Reshaping a minibinder against a Pseudonocardia Fe/B12 periplasmic-binding domain protein

The surface covered by this 76-residue minibinder lay mostly near the N-terminus of its target, an Fe/B12 periplasmic-binding domain-containing protein from Pseudonocardia. It consisted of a glycine-rich loop, two short strands and part of a nearby helix.

Target sequence: MSRPTAGAAMGGGRAFVDATGSPVPLRGPITTVVATDEQVGALLLELGATVTGCAGALDGVDAVGESRSPDPDAVAAKRPDAIITGLVDGAHDVTDRGVLGRLRQTAPVIAVDLERRAATSADLRALLGAVQPPPHRSRGRHEDPFD

Starting binder: SYHYRKGNRIYYQFLALNKNGELMRYELIIPIEKDTTLAILIRIFRQLRENFKLQMSEAEIRRNAEEALRAIRRAQ

Structure prediction before any mutation:
Amino acid sequence: MSRPTAGAAMGGGRAFVDATGSPVPLRGPITTVVATDEQVGALLLELGATVTGCAGALDGVDAVGESRSPDPDAVAAKRPDAIITGLVDGAHDVTDRGVLGRLRQTAPVIAVDLERRAATSADLRALLGAVQPPPHRSRGRHEDPFD
Amino acid sequence: SYHYRKGNRIYYQFLALNKNGELMRYELIIPIEKDTTLAILIRIFRQLRENFKLQMSEAEIRRNAEEALRAIRRAQ
Repeated sequence: MSRPTAGAAMGGGRAFVDATGSPVPLRGPITTVVATDEQVGALLLELGATVTGCAGALDGVDAVGESRSPDPDAVAAKRPDAIITGLVDGAHDVTDRGVLGRLRQTAPVIAVDLERRAATSADLRALLGAVQPPPHRSRGRHEDPFD
Repeated sequence: SYHYRKGNRIYYQFLALNKNGELMRYELIIPIEKDTTLAILIRIFRQLRENFKLQMSEAEIRRNAEEALRAIRRAQ
């Protein structure tokens, strides 16, 4: 049995309230992501994330469908740690919201509000664990990536 | 069962069953927005109940939302 850390001391992990207001269960550290449109993908790249797929055309990133129309099988093939959507009218900005259940079989699906760019960027940095060099590095798992 | 604020986020720890039926401790992270209201927090806790199949009454939801709001206000 591995010794629990702050997140593992919780045993079950963390949940993050995304832009839809929904507590999204996280499965672990988020390193690789898929974006469901080009604007989300571009922001993720700007923040230094490893974007393994993007629905829509994003330079240097494999397509996983058309903008806001991710193909669940193409997304699953990328094995992302999380799938990031935009937000429209309080909901995931995807053309067919019926696909969300299939996407959730692959990874947590997290909405971000691009109209609140600074707050969104801060939350994404914390969520991705790429917002900073390890704080003091000697603290092991970091005190809280969401600070 | 425990609300605390650190930076621009509220943390709430709760117990829920995992996929194997084991009782686990989870942590909910609520980003604080300047327009966060009691109504928004109530909706978040209702959705938490739904997503994790919690036994949380409407009264408990309101109490949790009120405590989270107080934590937000304390740091103002």

All structures and binding effects here were computed rather than measured, and they could be mistaken.

At the start, the binder's third strand formed backbone hydrogen bonds along target Gly12 to Val17, while its first helix covered the area around target Pro23. Each variant made swaps in the current lead, the best binder so far.

1. Ile29Lys + Asp35Gly was predicted to bind far more loosely than the starting design. Binder Ile29 had rested against target Arg14 and Phe16, whereas binder Asp35, in a loop, only grazed target Arg116. The variant could not be placed reliably. A lysine would bring positive charge next to that Arg14 and give up branched hydrophobic packing, a plausible cause.

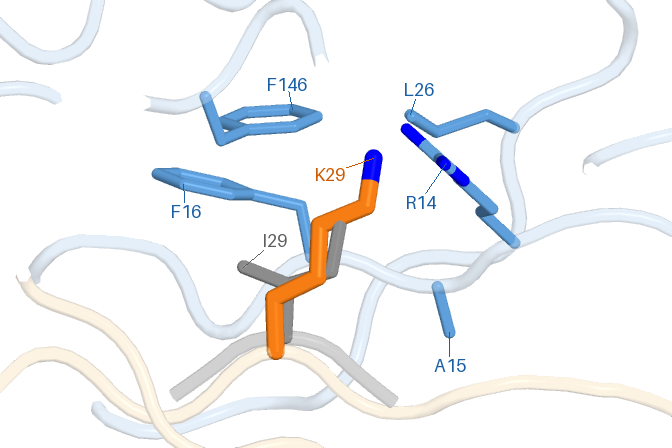
Ile29Lys on the earlier pose, with the old side chain gray, the new one orange, and target residues including Arg14 and Phe16 blue. Dashes in these pictures mark polar contacts in a single prediction; the text follows the consensus of the predictions, so the two can differ.

2. With Ile29Lys + Leu48Glu, the complex was expected to form much less readily. Binder Leu48 had reached from the first helix to target Pro23, so both swaps put charges at packing positions. Again no dependable binding mode emerged. The shared lysine was the natural suspect, although it was never tried alone.

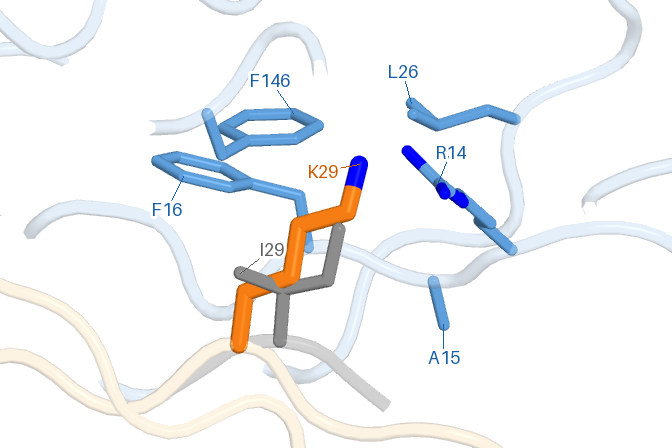
Ile29Lys overlaid on the earlier pose, near target Arg14, Ala15 and Phe16.

3. Per the model, binding moved downward after Tyr26Ile + Leu28Tyr + Gln47Ser. Binder Leu28 had touched target Ala15, Val17 and Pro23, but tyrosine kept only Val17. Binder Ile26 lost the packing on target Gly12, and Ser47 held target Pro23 but not Ser22. The binder shifted, and the thinner packing along its strand may explain the decline.

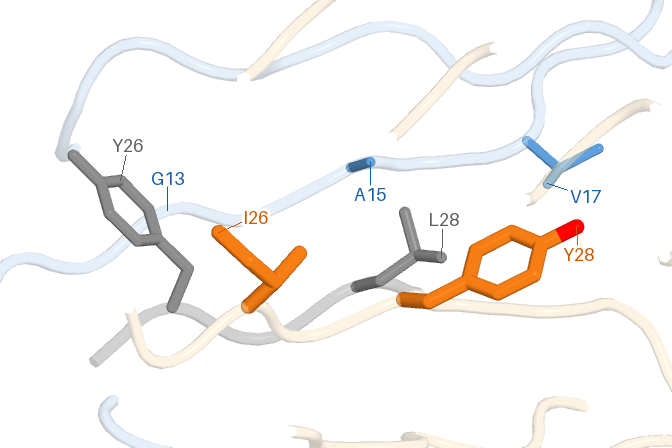
Leu28Tyr and Tyr26Ile in the new pose, with target Gly13, Ala15 and Val17.

4. Arg9Trp + Tyr11Lys + Glu27Ala was flagged in the prediction as much looser than the current lead. The salt bridges from binder Arg9 to target Asp123 and from binder Glu27 to target Arg14 both vanished, while the new Lys11 only brushed the target's tail. Binder Ala27 kept its backbone hydrogen bonds, suggesting that strand pairing could not make up for the lost charge pairs.

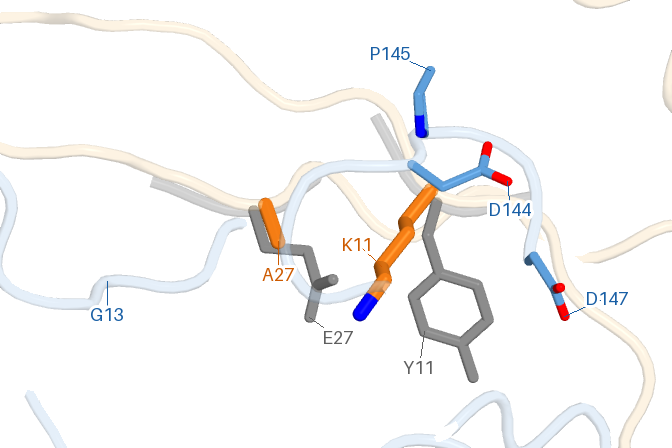
Glu27Ala and Tyr11Lys in the new pose, with target Gly13, Asp144, Pro145 and Asp147.

5. After Met24Leu + Glu27Ser + Glu33Asp, the modelled complex formed far less readily. Binder Ser27 preserved the backbone pairing but could not form the salt bridge to target Arg14. Binder Leu24 only skimmed target Gly11 and Gly12, where methionine had packed, and Asp33 kept the bridge to target Arg116. Losing binder Glu27 was again a likely contributor.

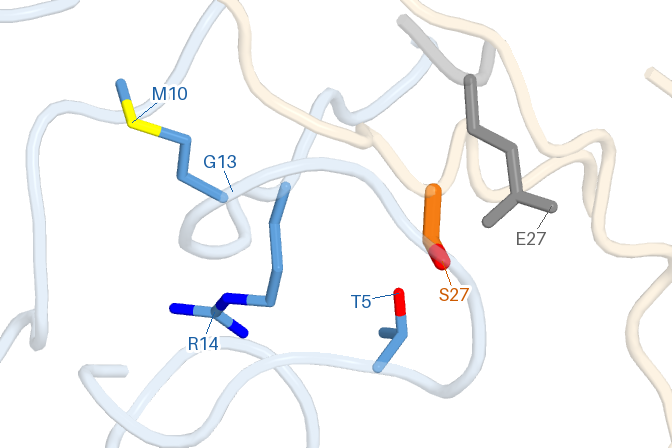
Glu27Ser with target Thr5, Met10, Gly13 and Arg14.

6. Computed binding moved upward after Leu28Phe + Glu33Asp, making this the current lead. Binder Phe28 covered target Ala15 and Val17 but left Pro23. Binder Asp33 lost both the bridge to target Arg116 and an unfavorable approach to target Asp123. As the pose shifted, binder Arg9 gained packing on target Phe16 and a hydrogen bond to the Val17 backbone. That rearrangement may have helped, but neither swap can take sole credit.

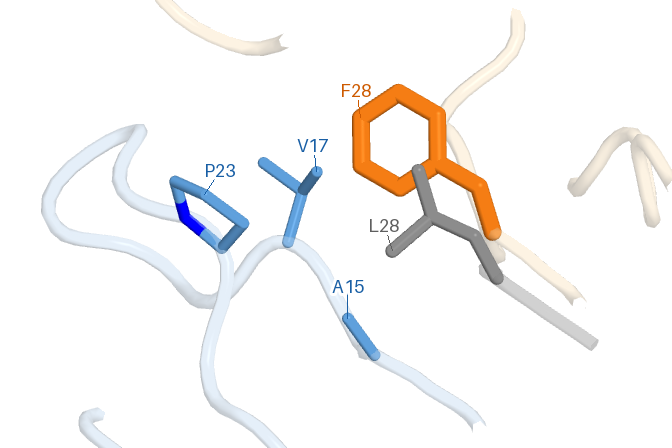
Leu28Phe in the new pose, with target Ala15, Val17 and Pro23.

7. Ala16Glu + Phe28Asp came out far looser than the current lead in the prediction, with no trustworthy placement. Binder Ala16 had made no lasting target contact, but Phe28 had lain on target Ala15 and Val17. Burying an aspartate against those nonpolar side chains would probably be costly, since it must shed water without finding a charged partner.

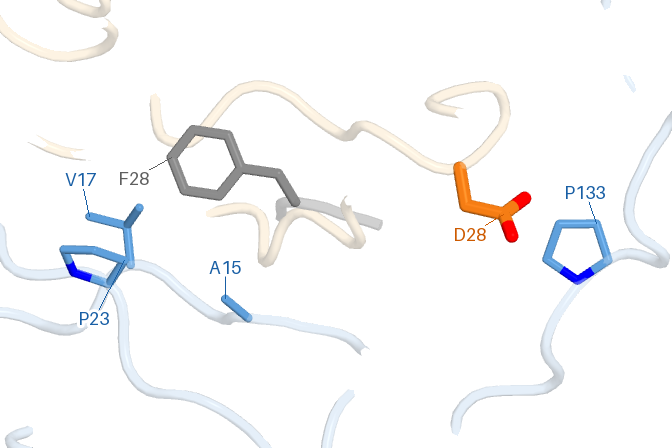
Phe28Asp on the earlier pose, near target Ala15, Val17 and Pro23.

8. With Met24Arg + Asn64His, the complex was expected to form about as readily, and the lead stayed. Binder Arg24 still lay against target Gly12, though no longer Gly11, perhaps because its long aliphatic stem could stand in for methionine. Position 64, on the binder's second helix, had no stable contact either way.

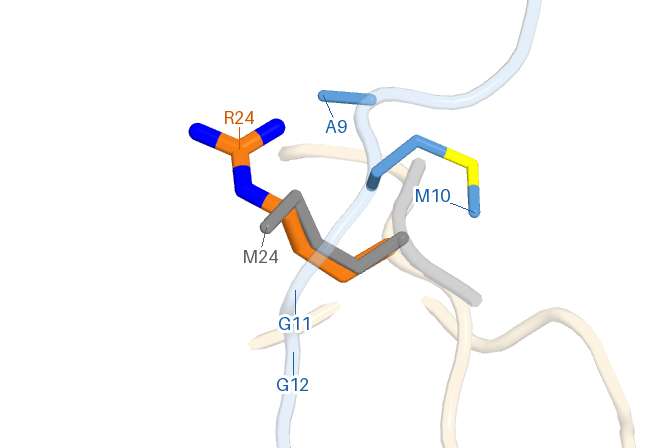
Met24Arg beside target Ala9, Met10, Gly11 and Gly12.

9. Per the model, Tyr4Met + Lys6Met + Ala16Asp lowered binding. Binder position 4 traded target Glu143 for Pro134, while positions 6 and 16 stayed out of steady contact. The binder even gained contacts with target Ala9 and Met10, so the interface does not readily explain the result. Aspartate is a poor strand former and might have unsettled the binder's sheet.

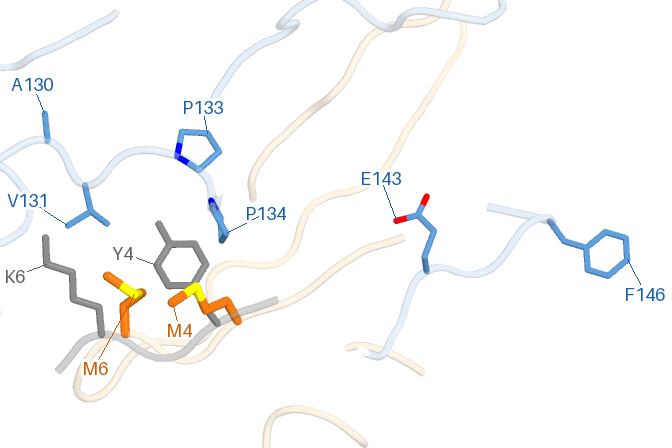
Tyr4Met and Lys6Met with target residues including Pro134, Glu143 and Phe146.

10. Tyr2Met + His3Lys + Arg63Trp was predicted to be much looser. In the binder's first strand, Tyr2 had leaned on target Phe146 and His3 had grazed target Glu143, while Arg63 in its second helix had no steady partner. Lost aromatic packing could have mattered, but without a reliable pose the cause remained open.

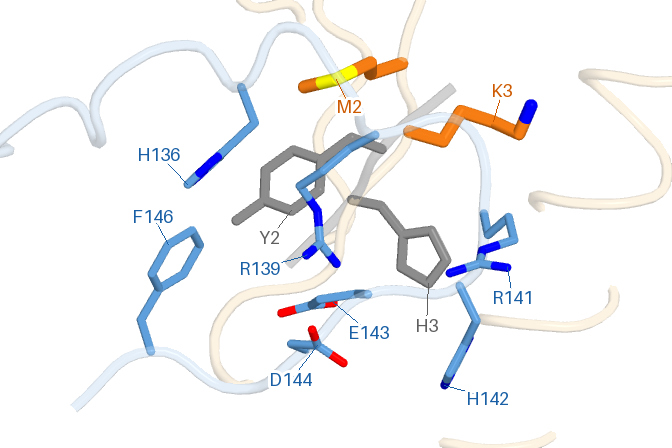
Tyr2Met and His3Lys on the earlier pose, near target His142, Glu143 and Phe146.

11. Given Ser1Ile + Tyr2Ser + Arg25Lys, the modelled complex formed far less readily and had no convincing arrangement. Binder Ser1 had made no steady contact, and Arg25 had bonded to target Ala9 and Gly12 through its backbone, which lysine could also do. Binder Tyr2 was removed again, hinting that its ring on target Phe146 mattered in this lead.

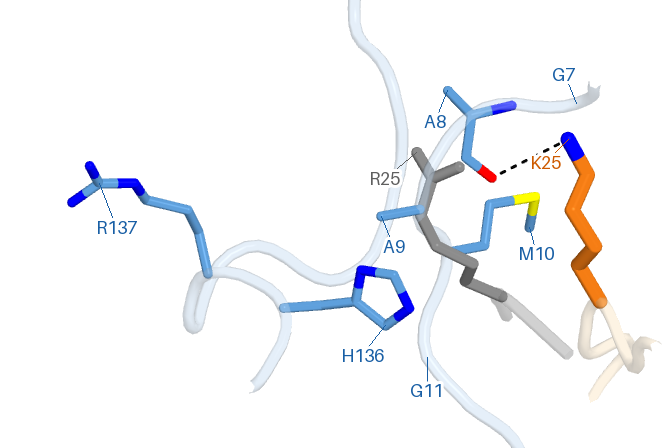
Arg25Lys with target Gly7 through Gly11, His136 and Arg137.

12. Computed binding moved neither clearly up nor down after Tyr4Trp + Leu48Asn, so neither swap was kept. Binder Trp4 gave up packing on target Glu143 for a glancing touch on Pro134, and binder Asn48 met target Pro23 as leucine had. Position 48 apparently did not require a hydrophobic side chain.

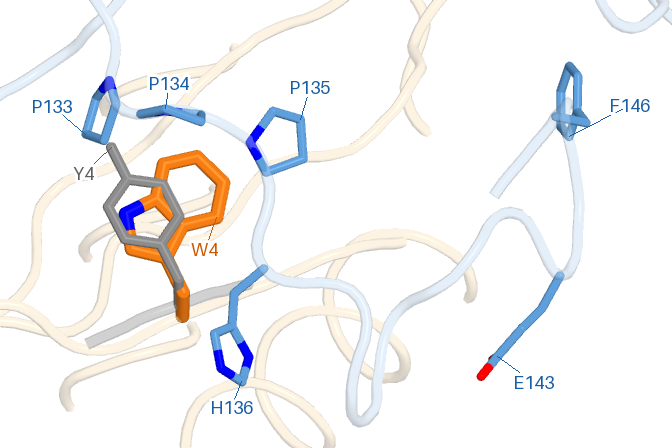
Tyr4Trp near target Pro133, Pro134, Glu143 and Phe146.

13. Arg5Lys + Leu15Glu + Phe28Leu was predicted to be tighter and became the current lead. The restored binder Leu28 covered target Ala15 and Val17, as phenylalanine had. Binder Lys5 lost a faint contact with target Glu143, and binder position 15 had no steady partner before or after. The pose shifted and binder Leu48 eased off target Pro23, but none of this clearly explains the gain.

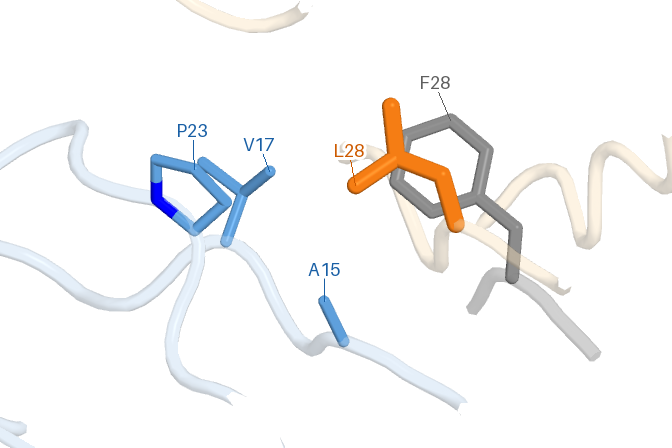
Phe28Leu with target Ala15, Val17 and Pro23.

14. With Glu15Leu + Leu48Val, the complex was expected to form about as readily, leaving the lead unchanged. Binder Leu15 picked up packing on target Phe146, and Val48 settled against target Pro23, which leucine had only brushed. The added contacts brought no evident benefit, and binder Glu15 appeared dispensable in this combination.

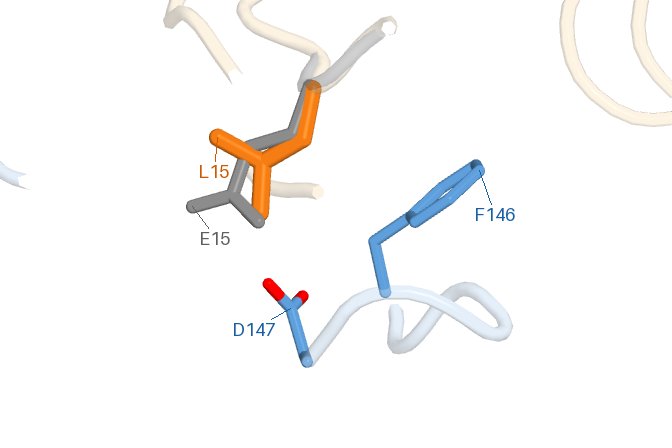
Glu15Leu in the new pose, with target Phe146 and Asp147.

15. Per the model, binding fell sharply after Arg9Asp + Tyr26Thr + Glu27Ser. Binder Arg9 had engaged target Phe16, Val17 and Asp123, whereas aspartate simply faced Asp123 with a like charge. Binder Ser27 lost the salt bridge to target Arg14, and Thr26 lost most of tyrosine's contact with target Gly12 and Gly13. Disrupted charge pairing again seemed a likely cause, with poorer packing possibly adding to it.

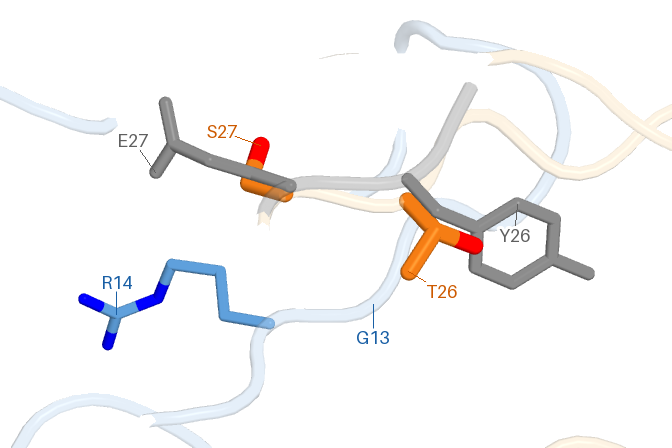
Glu27Ser and Tyr26Thr in the new pose, with target Gly13 and Arg14.

16. Glu15Lys + Met24Ala + Ile29Leu was flagged as looser in the prediction. Binder Leu29 kept its backbone bonds and its packing on target Phe16, and added Arg14. Binder Ala24 touched target Met10 instead of Gly12, and Lys15 had no steady partner. The pose shifted, costing binder Ile44, Asn51 and Phe52 their respective contacts with target Pro23, Pro25 and Gly13, which may account for the drop.

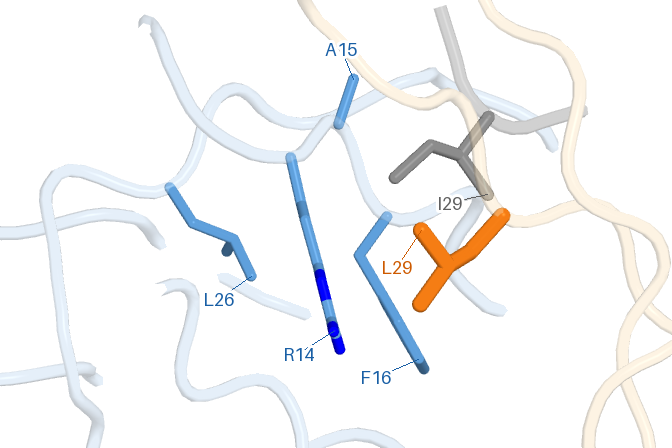
Ile29Leu with target Arg14, Ala15, Phe16 and Leu26.

17. After Lys5Arg + Asp33Glu, the modelled complex formed about as readily, and the lead was retained. Both swaps restored starting residues. Binder Arg5 made no lasting contact, while Glu33 regained its salt bridge to target Arg116. That bridge seemed to add little, as is common for charge pairs on mobile loops.

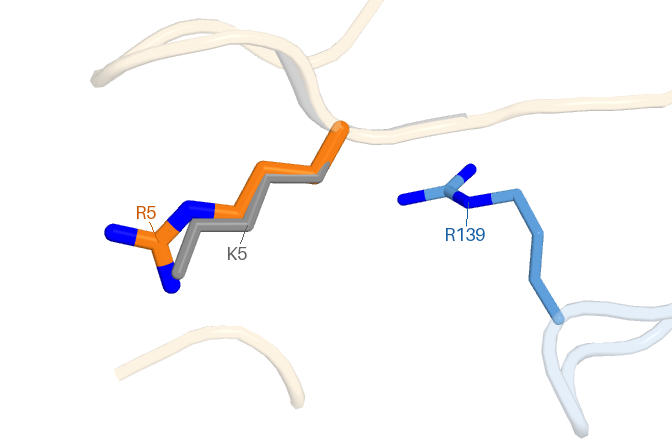
Lys5Arg in the new pose, with target Arg139.

18. Computed binding held roughly level after Ile30Val + Leu48Glu, and neither swap was adopted. Before and after, binder position 30 only grazed target Val17, and position 48 only grazed target Ala15 and Pro23. The tolerance of glutamate here pointed further toward Ile29Lys as the trouble in variant 2, although the lead had since changed.

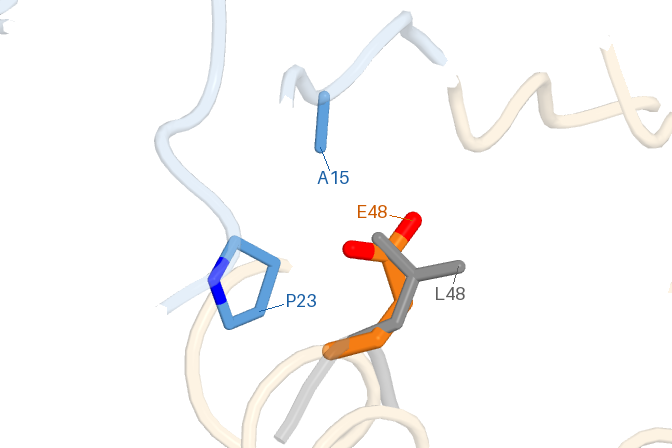
Leu48Glu with target Ala15 and Pro23.

19. Tyr2His + Phe52Tyr was predicted to be about indistinguishable from the current lead, which stayed. Binder Tyr52 kept the packing on target Gly13 and Pro25, and exchanged packing on Arg14 for a hydrogen bond to its backbone. Binder position 2 had no steady contact with either side chain, so any need for tyrosine there apparently depended on the lead or the replacement.

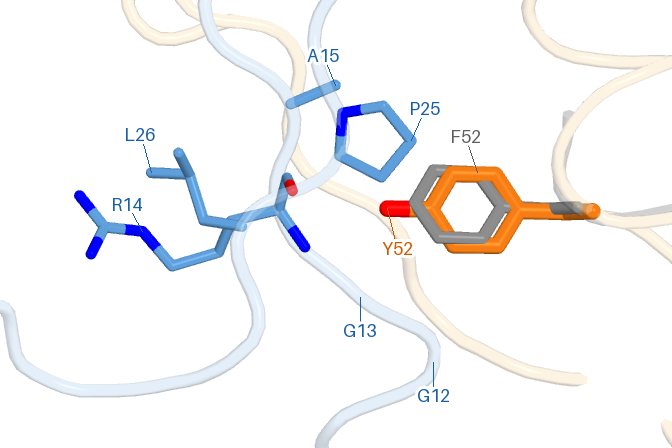
Phe52Tyr with target residues including Gly13, Arg14 and Pro25.

The best design overall was variant 13: SYHYKKGNRIYYQFEALNKNGELMRYELIIPIDKDTTLAILIRIFRQLRENFKLQMSEAEIRRNAEEALRAIRRAQ

It was predicted to bind far better than the start, with a confidently modelled interface. It carried Arg5Lys + Leu15Glu + Glu33Asp, since position 28 had returned to leucine. None of these new side chains steadily touched the target, and each was reverted with little effect in variant 14 or 17, so the gain cannot be assigned to any one swap.

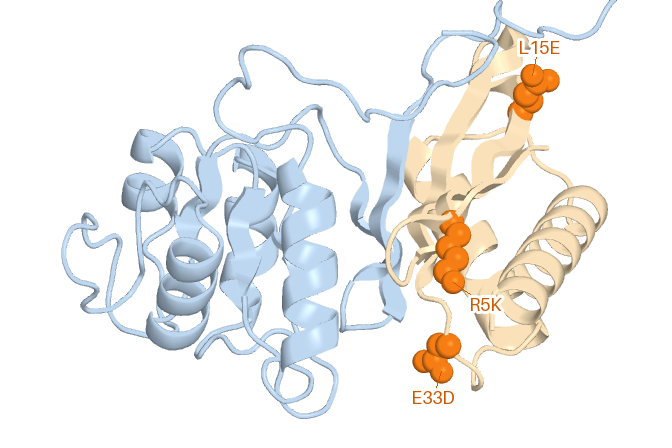
The final complex, with the target pale blue, the binder pale orange, and side chains that differ from the start as orange spheres.

The predictions favor a binder strand that pairs with target Gly12 to Val17 through the backbone of binder positions 25, 27 and 29. Along that strand, they favor tyrosine at 26 over the target's glycines, glutamate at 27 opposite target Arg14, leucine or phenylalanine at 28 over target Ala15 and Val17, and isoleucine at 29 against target Phe16. Binder Arg9 complements target Asp123, while binder Ile44, Gln47, Asn51 and an aromatic ring at 52 cover the area around target Pro23 and Pro25. Binder position 48 accepted varied side chains.

Because swaps always came in groups, these preferences are inferences. They argue against putting charge at binder positions 28 or 29, removing the charges at 9 and 27, or shrinking the side chain at 26.